Q: The target is RuvC, the bacterial crossover junction endodeoxyribonuclease that cuts Holliday junctions, and the binder is a nanobody.

Target sequence: MTPLRIMGIDPGSLFCGYGIVEQDGMRNISHVVSGVITLPKREPLYMRLRRLYEDVRSILRLYEPRQAVVEKVFFAKGVKAALHLGHARGVVLLAAAEEGVVLHEYSPNEIKKAVVGYGRAEKAQVQKMVQTILSLDETPPPDGADALALAICHINAMSFRSCLVDPRGSS

Starting nanobody: QVQLQESGGGLVQAGGSLRLSCVASGRLSSNDALVWFRQAPGKERKFVAAIPRNLELYAESVKGRFTISRDNAKNTVHLQMNSLKPEDTAVYYCHSKNLLTREQYWGKGTQVTVSS

This is the structural model for those sequences.
């Protein structure tokens, strides 16, 4: 049985969190790799976006996850902040598409509920729960933990959908 | 065909340093991801560090202590290991994966032993 490998990605033009987990079909979730891509602050945006694309694509080719997960975009503020976030996100989406990786999206509320149990959890709570769920020796840094949380959220959503596939319980 | 040969392993006291090297028989390019894995006795082989193109990736347990680097002109990848701990004791394997063709090669490993 081939483990299902899922990559969470938390895009940004200076920092991009990534996290890869595996599920072996027994609800056992294990950590593969996680961290933060740091892009050169002194370079102009379009050059940072090229580096982000290249780095994400290299990770996808090295680890070959079948699926990737990103956060749904939700904006409480103006158009400028939305566009800034969108640049990095678009690069990540393109990299996934070019490598044939299926993309899934979840809201911040869904992610926090899946990992901590409620939607207004603090970053430290998310980090601690990711460490616990994946049995990590040390608490992962915030950006890596956020990326791992995306992948965990997706695994939980897939498991829930599998439980709903059999309506024969209505007999 | 690519053959990988590790060197630089040995016995070192906790807190010490070692530098591992891996030399490839064929020419390495920017499309070759170079990876270090390690395997402690009775345990599965675990990821340590990788350098696909210019991106440096590290297992959480070694961040800040280990540094991976490559020298394509010499067909060599290095792993500088500082602040070594007894739990770093393992056989360290060099691994290459071509990111375009997906061809993979493994070295035979080098023993690292960290005494307390």
């Amino acid at each position: 049985m081939t483990p299902l490998r899922i990559m969470g990605i938390d895009p940004g033009s200076l920092f991009c969190g990534y996290g890869i987990v595996e599920q072996d079909g027994m609800r056992n979730i294990s950590h593969v790799v996680s961290g933060v891509i740091t892009l050169p602050k002194r370079e102009p945006l379009y050059m940072r976006l090229r580096r982000l694309y290249e780095d994400v694509r290299s990770i996808l080719r090295l680890y070959e996850p079948r699926q990737a997960v990103v956060e749904k975009v939700f904006f409480a503020k103006g158009v400028k902040a939305a566009l800034h976030l969108g640049h990095a996100r678009g690069v990540v989406l393109l990299a996934a598409a070019e490598e044939g990786v299926v993309l899934h999206e979840y809201s911040p509320n869904e992610i926090k509920k899946a990992v901590v149990g409620y939607g207004r959890a603090e970053k430290a709570q998310v980090q601690k729960m990711v460490q616990t769920i994946l049995s990590l020796d040390e608490t992962p840094p915030p950006d890596g933990a956020d990326a791992l949380a995306l992948a965990i959220c997706h695994i939980n959503a897939m498991s829930f959908r599998s439980c709903l596939v059999d309506p024969r319980g209505s007999s | 065909q690519v053959q990988l040969q590790e060197s630089g392993g040995g016995l070192v006291q906790a807190g010490g340093s070692l530098r591992l090297s891996c030399v490839a028989s064929g020419r390495l390019s920017s499309n070759d991801a170079l990876v270090w894995f390690r395997q402690a006795p009775g345990k599965e082989r675990k990821f340590v560090a990788a350098i696909p193109r210019n991106l440096e990736l590290y297992a959480e347990s070694v961040k800040g202590r280990f540094t991976i680097s490559r020298d394509n002109a010499k067909n060599t990848v290095h792993l500088q290991m500082n602040s070594l701990k007894p739990e770093d004791t393992a056989v360290y394997y060099c691994h290459s994966k071509n990111l375009l063709t997906r061809e993979q090669y493994w070295g035979k490993g080098t023993q690292v032993t960290v005494s307390s």

Where is the site?

A: It centres on the target's helical residues D55, S58, I59, R61, L62 and Y63, along with Y18, V33 and S34 in strands and E64, E138 and P141 in loops. Numbering is sequential along each chain, with no antibody scheme. All structures and binding effects here are computed, and none is measured. Each variant is compared with the template, the best design up to that point.

Q: What does E to P at position 56, in the binder's CDR2, do?

A: Predicted binding is reduced. E56 has no lasting contact with the target, yet with proline the nanobody cannot be placed reliably. Proline may distort the backbone between the binder's L55 and L57, which both touch the target.

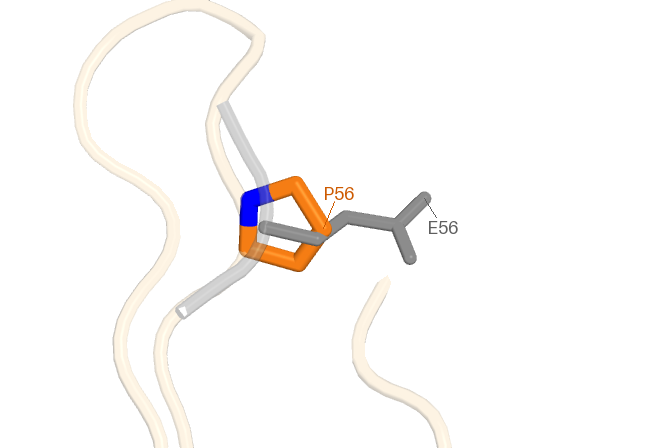
E to P at position 56, with no target residue near enough to draw; close-ups show the old side chain in gray, the new in orange and target residues in blue. The close-ups each come from a single predicted structure, whose polar contacts are dashed; the discussion ignores those that don't recur across predictions.

Q: And L to M at position 99, in CDR3?

A: The calculation disfavors it. L99 rests against the target's S58, R61 and L62, whereas the methionine variant has no dependable placement. A compact, branched side chain may suit this patch of helix better than a longer, more flexible one.

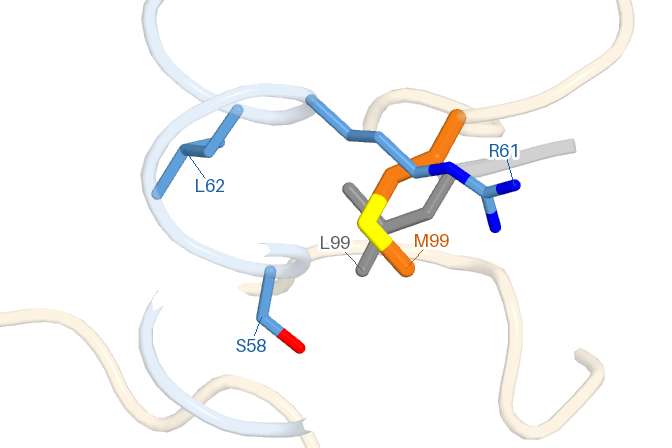
L to M at position 99, overlaid on the template's pose, with target S58, R61 and L62.

Q: How does R to K at position 102, also in CDR3, fare?

A: It is predicted to impair binding. R102 lies against the target's E64 and forms a salt bridge with it. Lysine keeps the charge, but the complex becomes uncertain, and the contacts do not explain why.

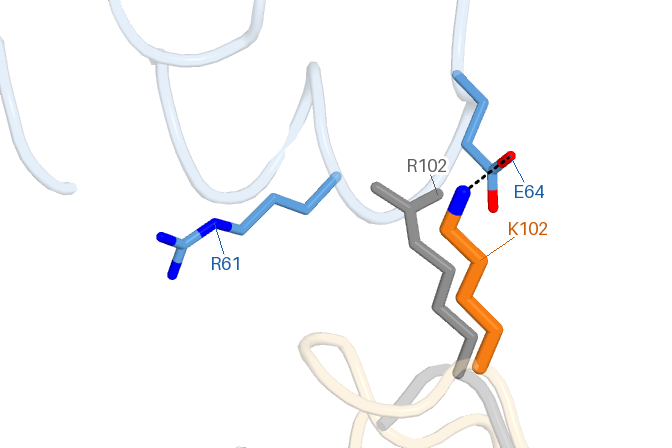
R to K at position 102, with target R61 and E64.

Q: What about K to H at position 97, in the same loop?

A: The modelled interaction gets weaker. K97 hydrogen-bonds to the backbone of the target's R61 and L62, leans on L62 and forms a salt bridge with E64. No clear binding arrangement emerges with histidine, which is shorter and mostly uncharged and probably cannot fill all those roles.

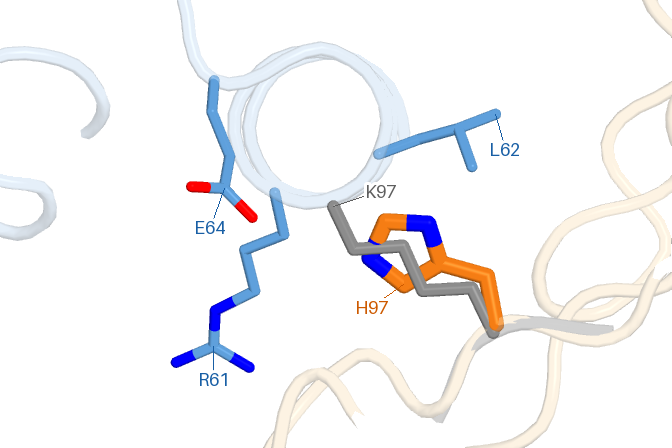
K to H at position 97, overlaid on the template's pose, with target R61, L62 and E64.

Q: In CDR1, what comes of A to L at position 33?

A: This substitution is predicted to be deleterious. A33 only grazes the target's L62, and with leucine the nanobody's position is uncertain. There may be too little room for a larger side chain.

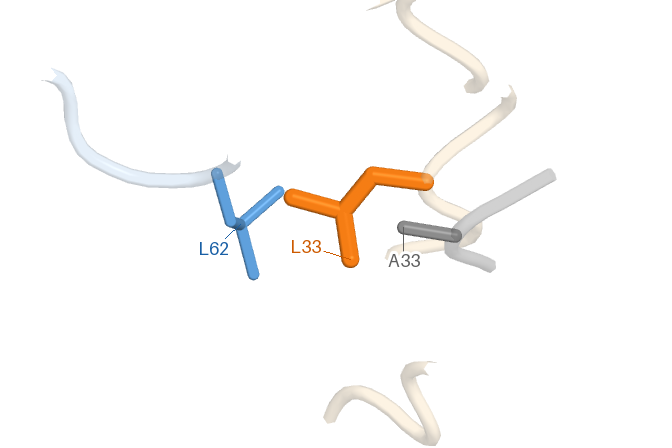
A to L at position 33, overlaid on the template's pose, with target L62.

Q: And S to D at position 30, also in CDR1?

A: Predicted binding is improved, and this variant becomes the template. Neither serine nor aspartate keeps a contact with the target, so the contacts leave the gain unexplained. An indirect effect on loop shape or overall charge is possible.

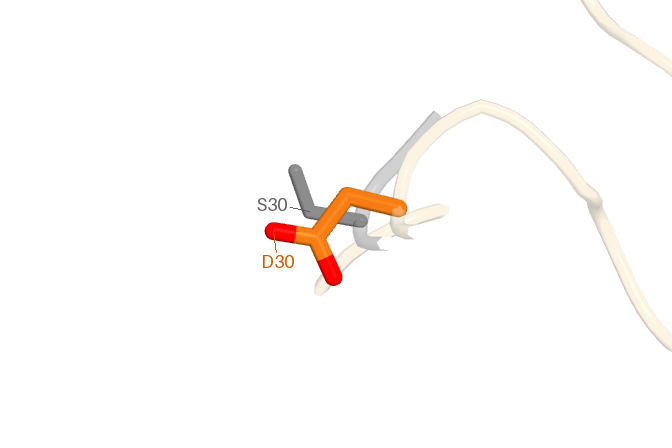
S to D at position 30, with no target residue near enough to draw.

Q: What happens with K to I at position 97?

A: It is strongly disfavored by the calculation, and K97 stays. Isoleucine's side chain can supply neither the hydrogen bonds to the target's backbone nor the salt bridge with E64, and no reliable complex results. As with histidine, the likely problem is the loss of a long, positively charged side chain.

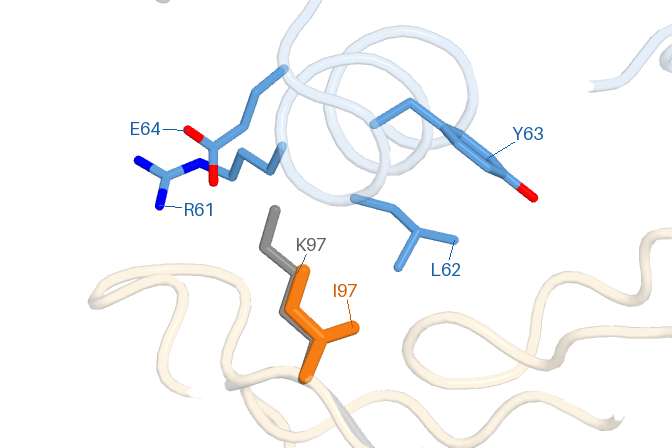
K to I at position 97, overlaid on the template's pose, with target R61, L62, Y63 and E64.

Q: And R to D at position 102?

A: Predicted binding is greatly reduced. Where arginine pairs with the target's E64, aspartate brings a like charge, and the nanobody has no well-defined placement. A repulsion probably replaces an attraction.

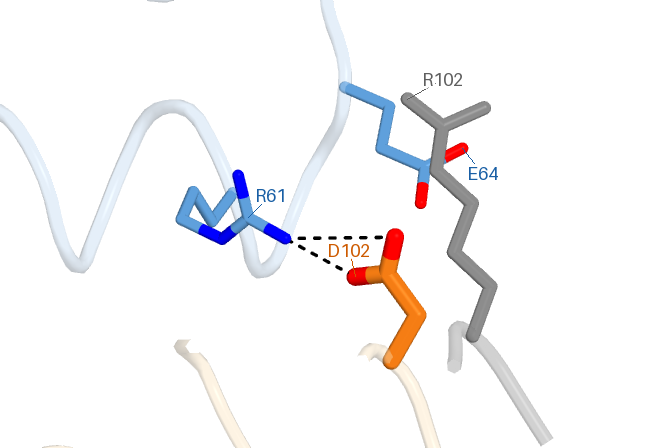
R to D at position 102, with target R61 and E64.

Q: What does R to K at position 102 do now that the binder carries D30?

A: This time the calculation favors it, and K102 joins the template. Lysine still lies against the target's E64 and adds a hydrogen bond to the backbone of R61, though arginine's salt bridge is absent. That bond may help, but the same substitution is disfavored with S30, so the advantage appears to depend on the background or to reflect variability in the prediction.

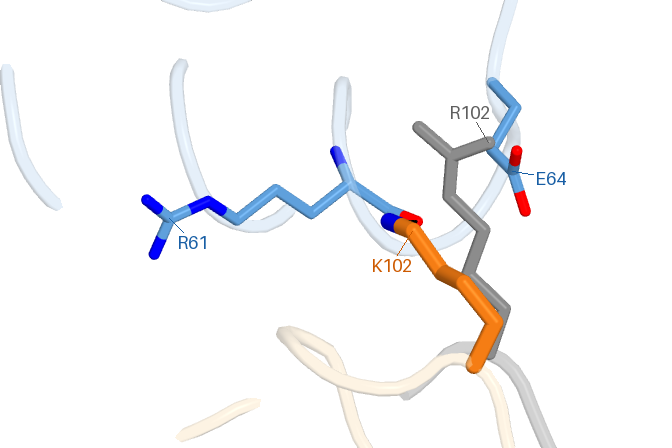
R to K at position 102 in the D30 background, with target R61 and E64.

Q: How about R to Y at position 53, in CDR2?

A: The modelled interaction gets much stronger, and Y53 is carried forward. R53 only brushes the target's E54 and S58, while tyrosine sits against S58 and R61 and hydrogen-bonds to R61. Elsewhere, the binder's L55 gains contact with S58, and K102 forms a salt bridge with E64. An uncharged residue that can hydrogen-bond plausibly suits this spot better than a positive charge near the target's R61.

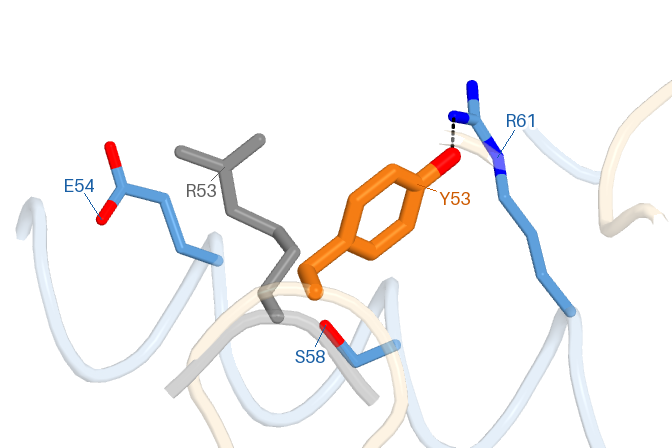
R to Y at position 53, with target E54, S58 and R61.

Q: What if A to L at position 50 and L to I at position 55, both in CDR2, come together with L to M at position 99?

A: The combination is predicted to impair binding severely. In the template, A50 just reaches the target's L62, L55 covers D55, S58 and I59, and L99 meets R61 and L62. The variant cannot be positioned with any certainty. M99 is disfavored alone in the starting design, but the share of each substitution here is unknown.

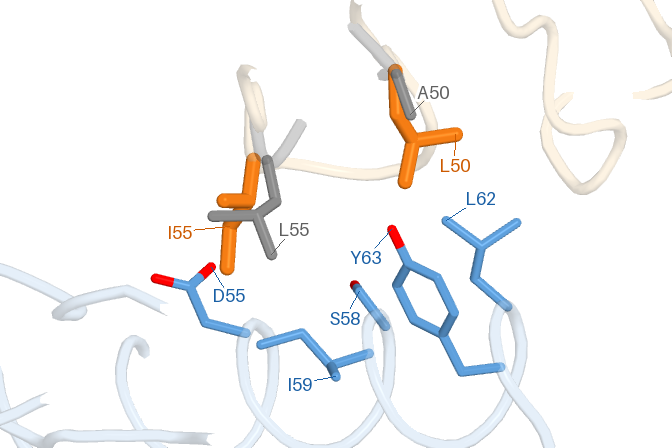
L to I at position 55 and A to L at position 50, overlaid on the template's pose, with target D55, S58, I59, L62 and Y63.

Q: And L to M at position 34 in CDR1, with N to E at position 54 and L to M at position 57 in CDR2?

A: Together they are predicted to be beneficial, and all three enter the template. Binder positions 34 and 54 have no persistent target contact before or after. L57 touches the target's Y63, whereas M57 reaches Y18, I59 and Y63. Flexible methionine may fit this hydrophobic patch more fully, but no variant isolates its effect.

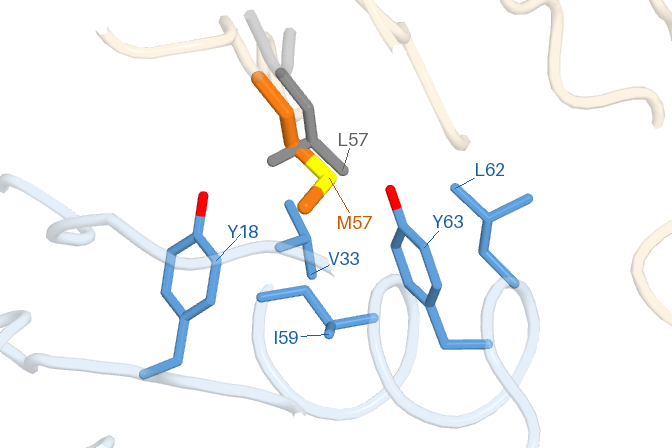
L to M at position 57, with target Y18, V33, I59, L62 and Y63.

Q: What does Y to S at position 53 do?

A: Predicted binding is essentially unchanged, so the template keeps Y53. Tyrosine rests on the target's S58 and hydrogen-bonds to R61, while serine hydrogen-bonds to D55 and S58. The binder's A33 and V35 also settle against the target's L62, and its L55 against I37, but K102 loses its salt bridge with E64. These gains and losses seem to cancel, suggesting that the aromatic ring is dispensable.

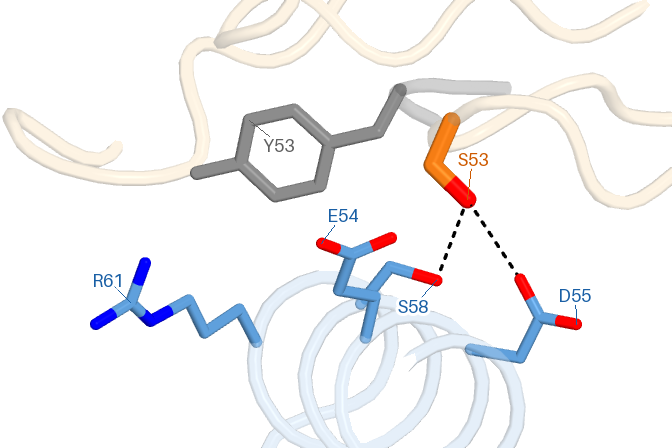
Y to S at position 53, with target E54, D55, S58 and R61.

Q: And V to G at position 35, in CDR1?

A: The modelled interaction gets weaker. V35 makes marginal contact with the target's L62, and glycine makes none that lasts. So small a contact may not be the whole explanation, since glycine could also loosen the nanobody's own structure.

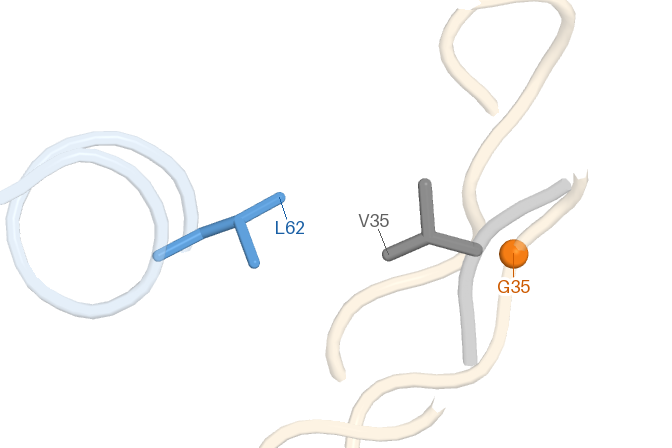
V to G at position 35, with target L62.

Q: How does L to V at position 100, in CDR3, compare?

A: It is predicted to be roughly neutral, and L100 is retained. Leucine only skims the target's R61, and the shorter valine loses that contact, which apparently contributes little.

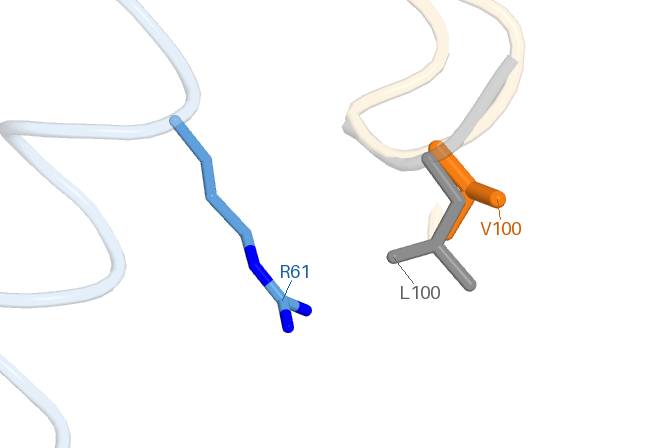
L to V at position 100, with target R61.

Q: What about M to F at position 57?

A: Predicted binding is sharply reduced. M57 fits against the target's Y18, I59 and Y63, but phenylalanine leaves the complex poorly defined. A patch that accommodates leucine or methionine may have no room for a rigid ring.

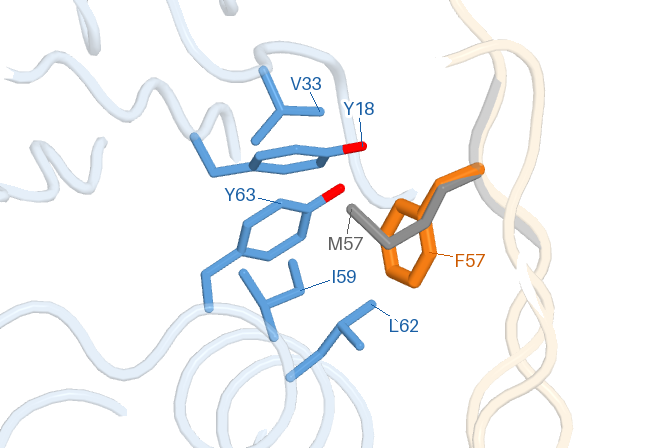
M to F at position 57, overlaid on the template's pose, with target Y18, V33, I59, L62 and Y63.

Q: Which design is the best overall?

A: It is the one carrying D30, M34, Y53, E54, M57 and K102. Its predicted binding is greatly improved over the start, and its interface is modelled with confidence.

Final nanobody: QVQLQESGGGLVQAGGSLRLSCVASGRLSDNDAMVWFRQAPGKERKFVAAIPYELEMYAESVKGRFTISRDNAKNTVHLQMNSLKPEDTAVYYCHSKNLLTKEQYWGKGTQVTVSS

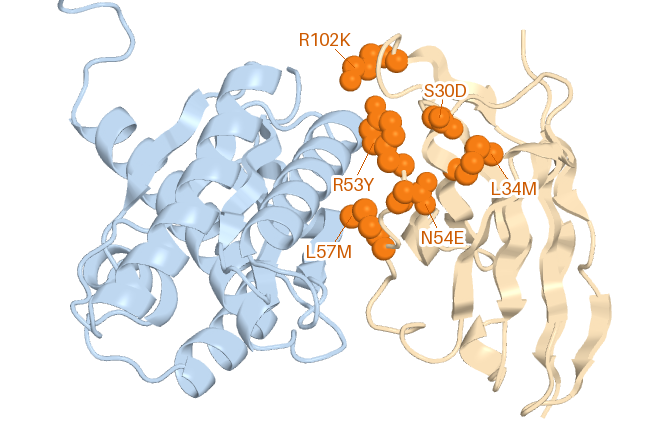
The whole final complex, with the target in pale blue, the binder in pale orange and side chains that differ from the start as orange spheres.

Q: What does this target want from a binder?

A: The predictions favor nonpolar contact along the target's helix, with positive charge near its E64. The binder's P52, L55 and L99 cover the helix, and M57 reaches the patch of Y18, I59 and Y63. From the framework, F47 meets the target's V33 and E60 meets P141, although E60 also sits near the like-charged E138; no variant tests either position.

Position 97 favors lysine, which pairs with E64 and hydrogen-bonds to the target's backbone. Position 102 also favors a positive charge, with the choice of lysine or arginine depending on the background. Position 53 does well with an uncharged hydrogen-bonding residue, either tyrosine or serine. The calculation also prefers aspartate at 30, for unclear reasons, and tolerates valine at 100.

The binder substitutions that the predictions advise against are histidine or isoleucine at 97, aspartate at 102, phenylalanine at 57, methionine at 99, leucine at 33, glycine at 35 and proline at 56.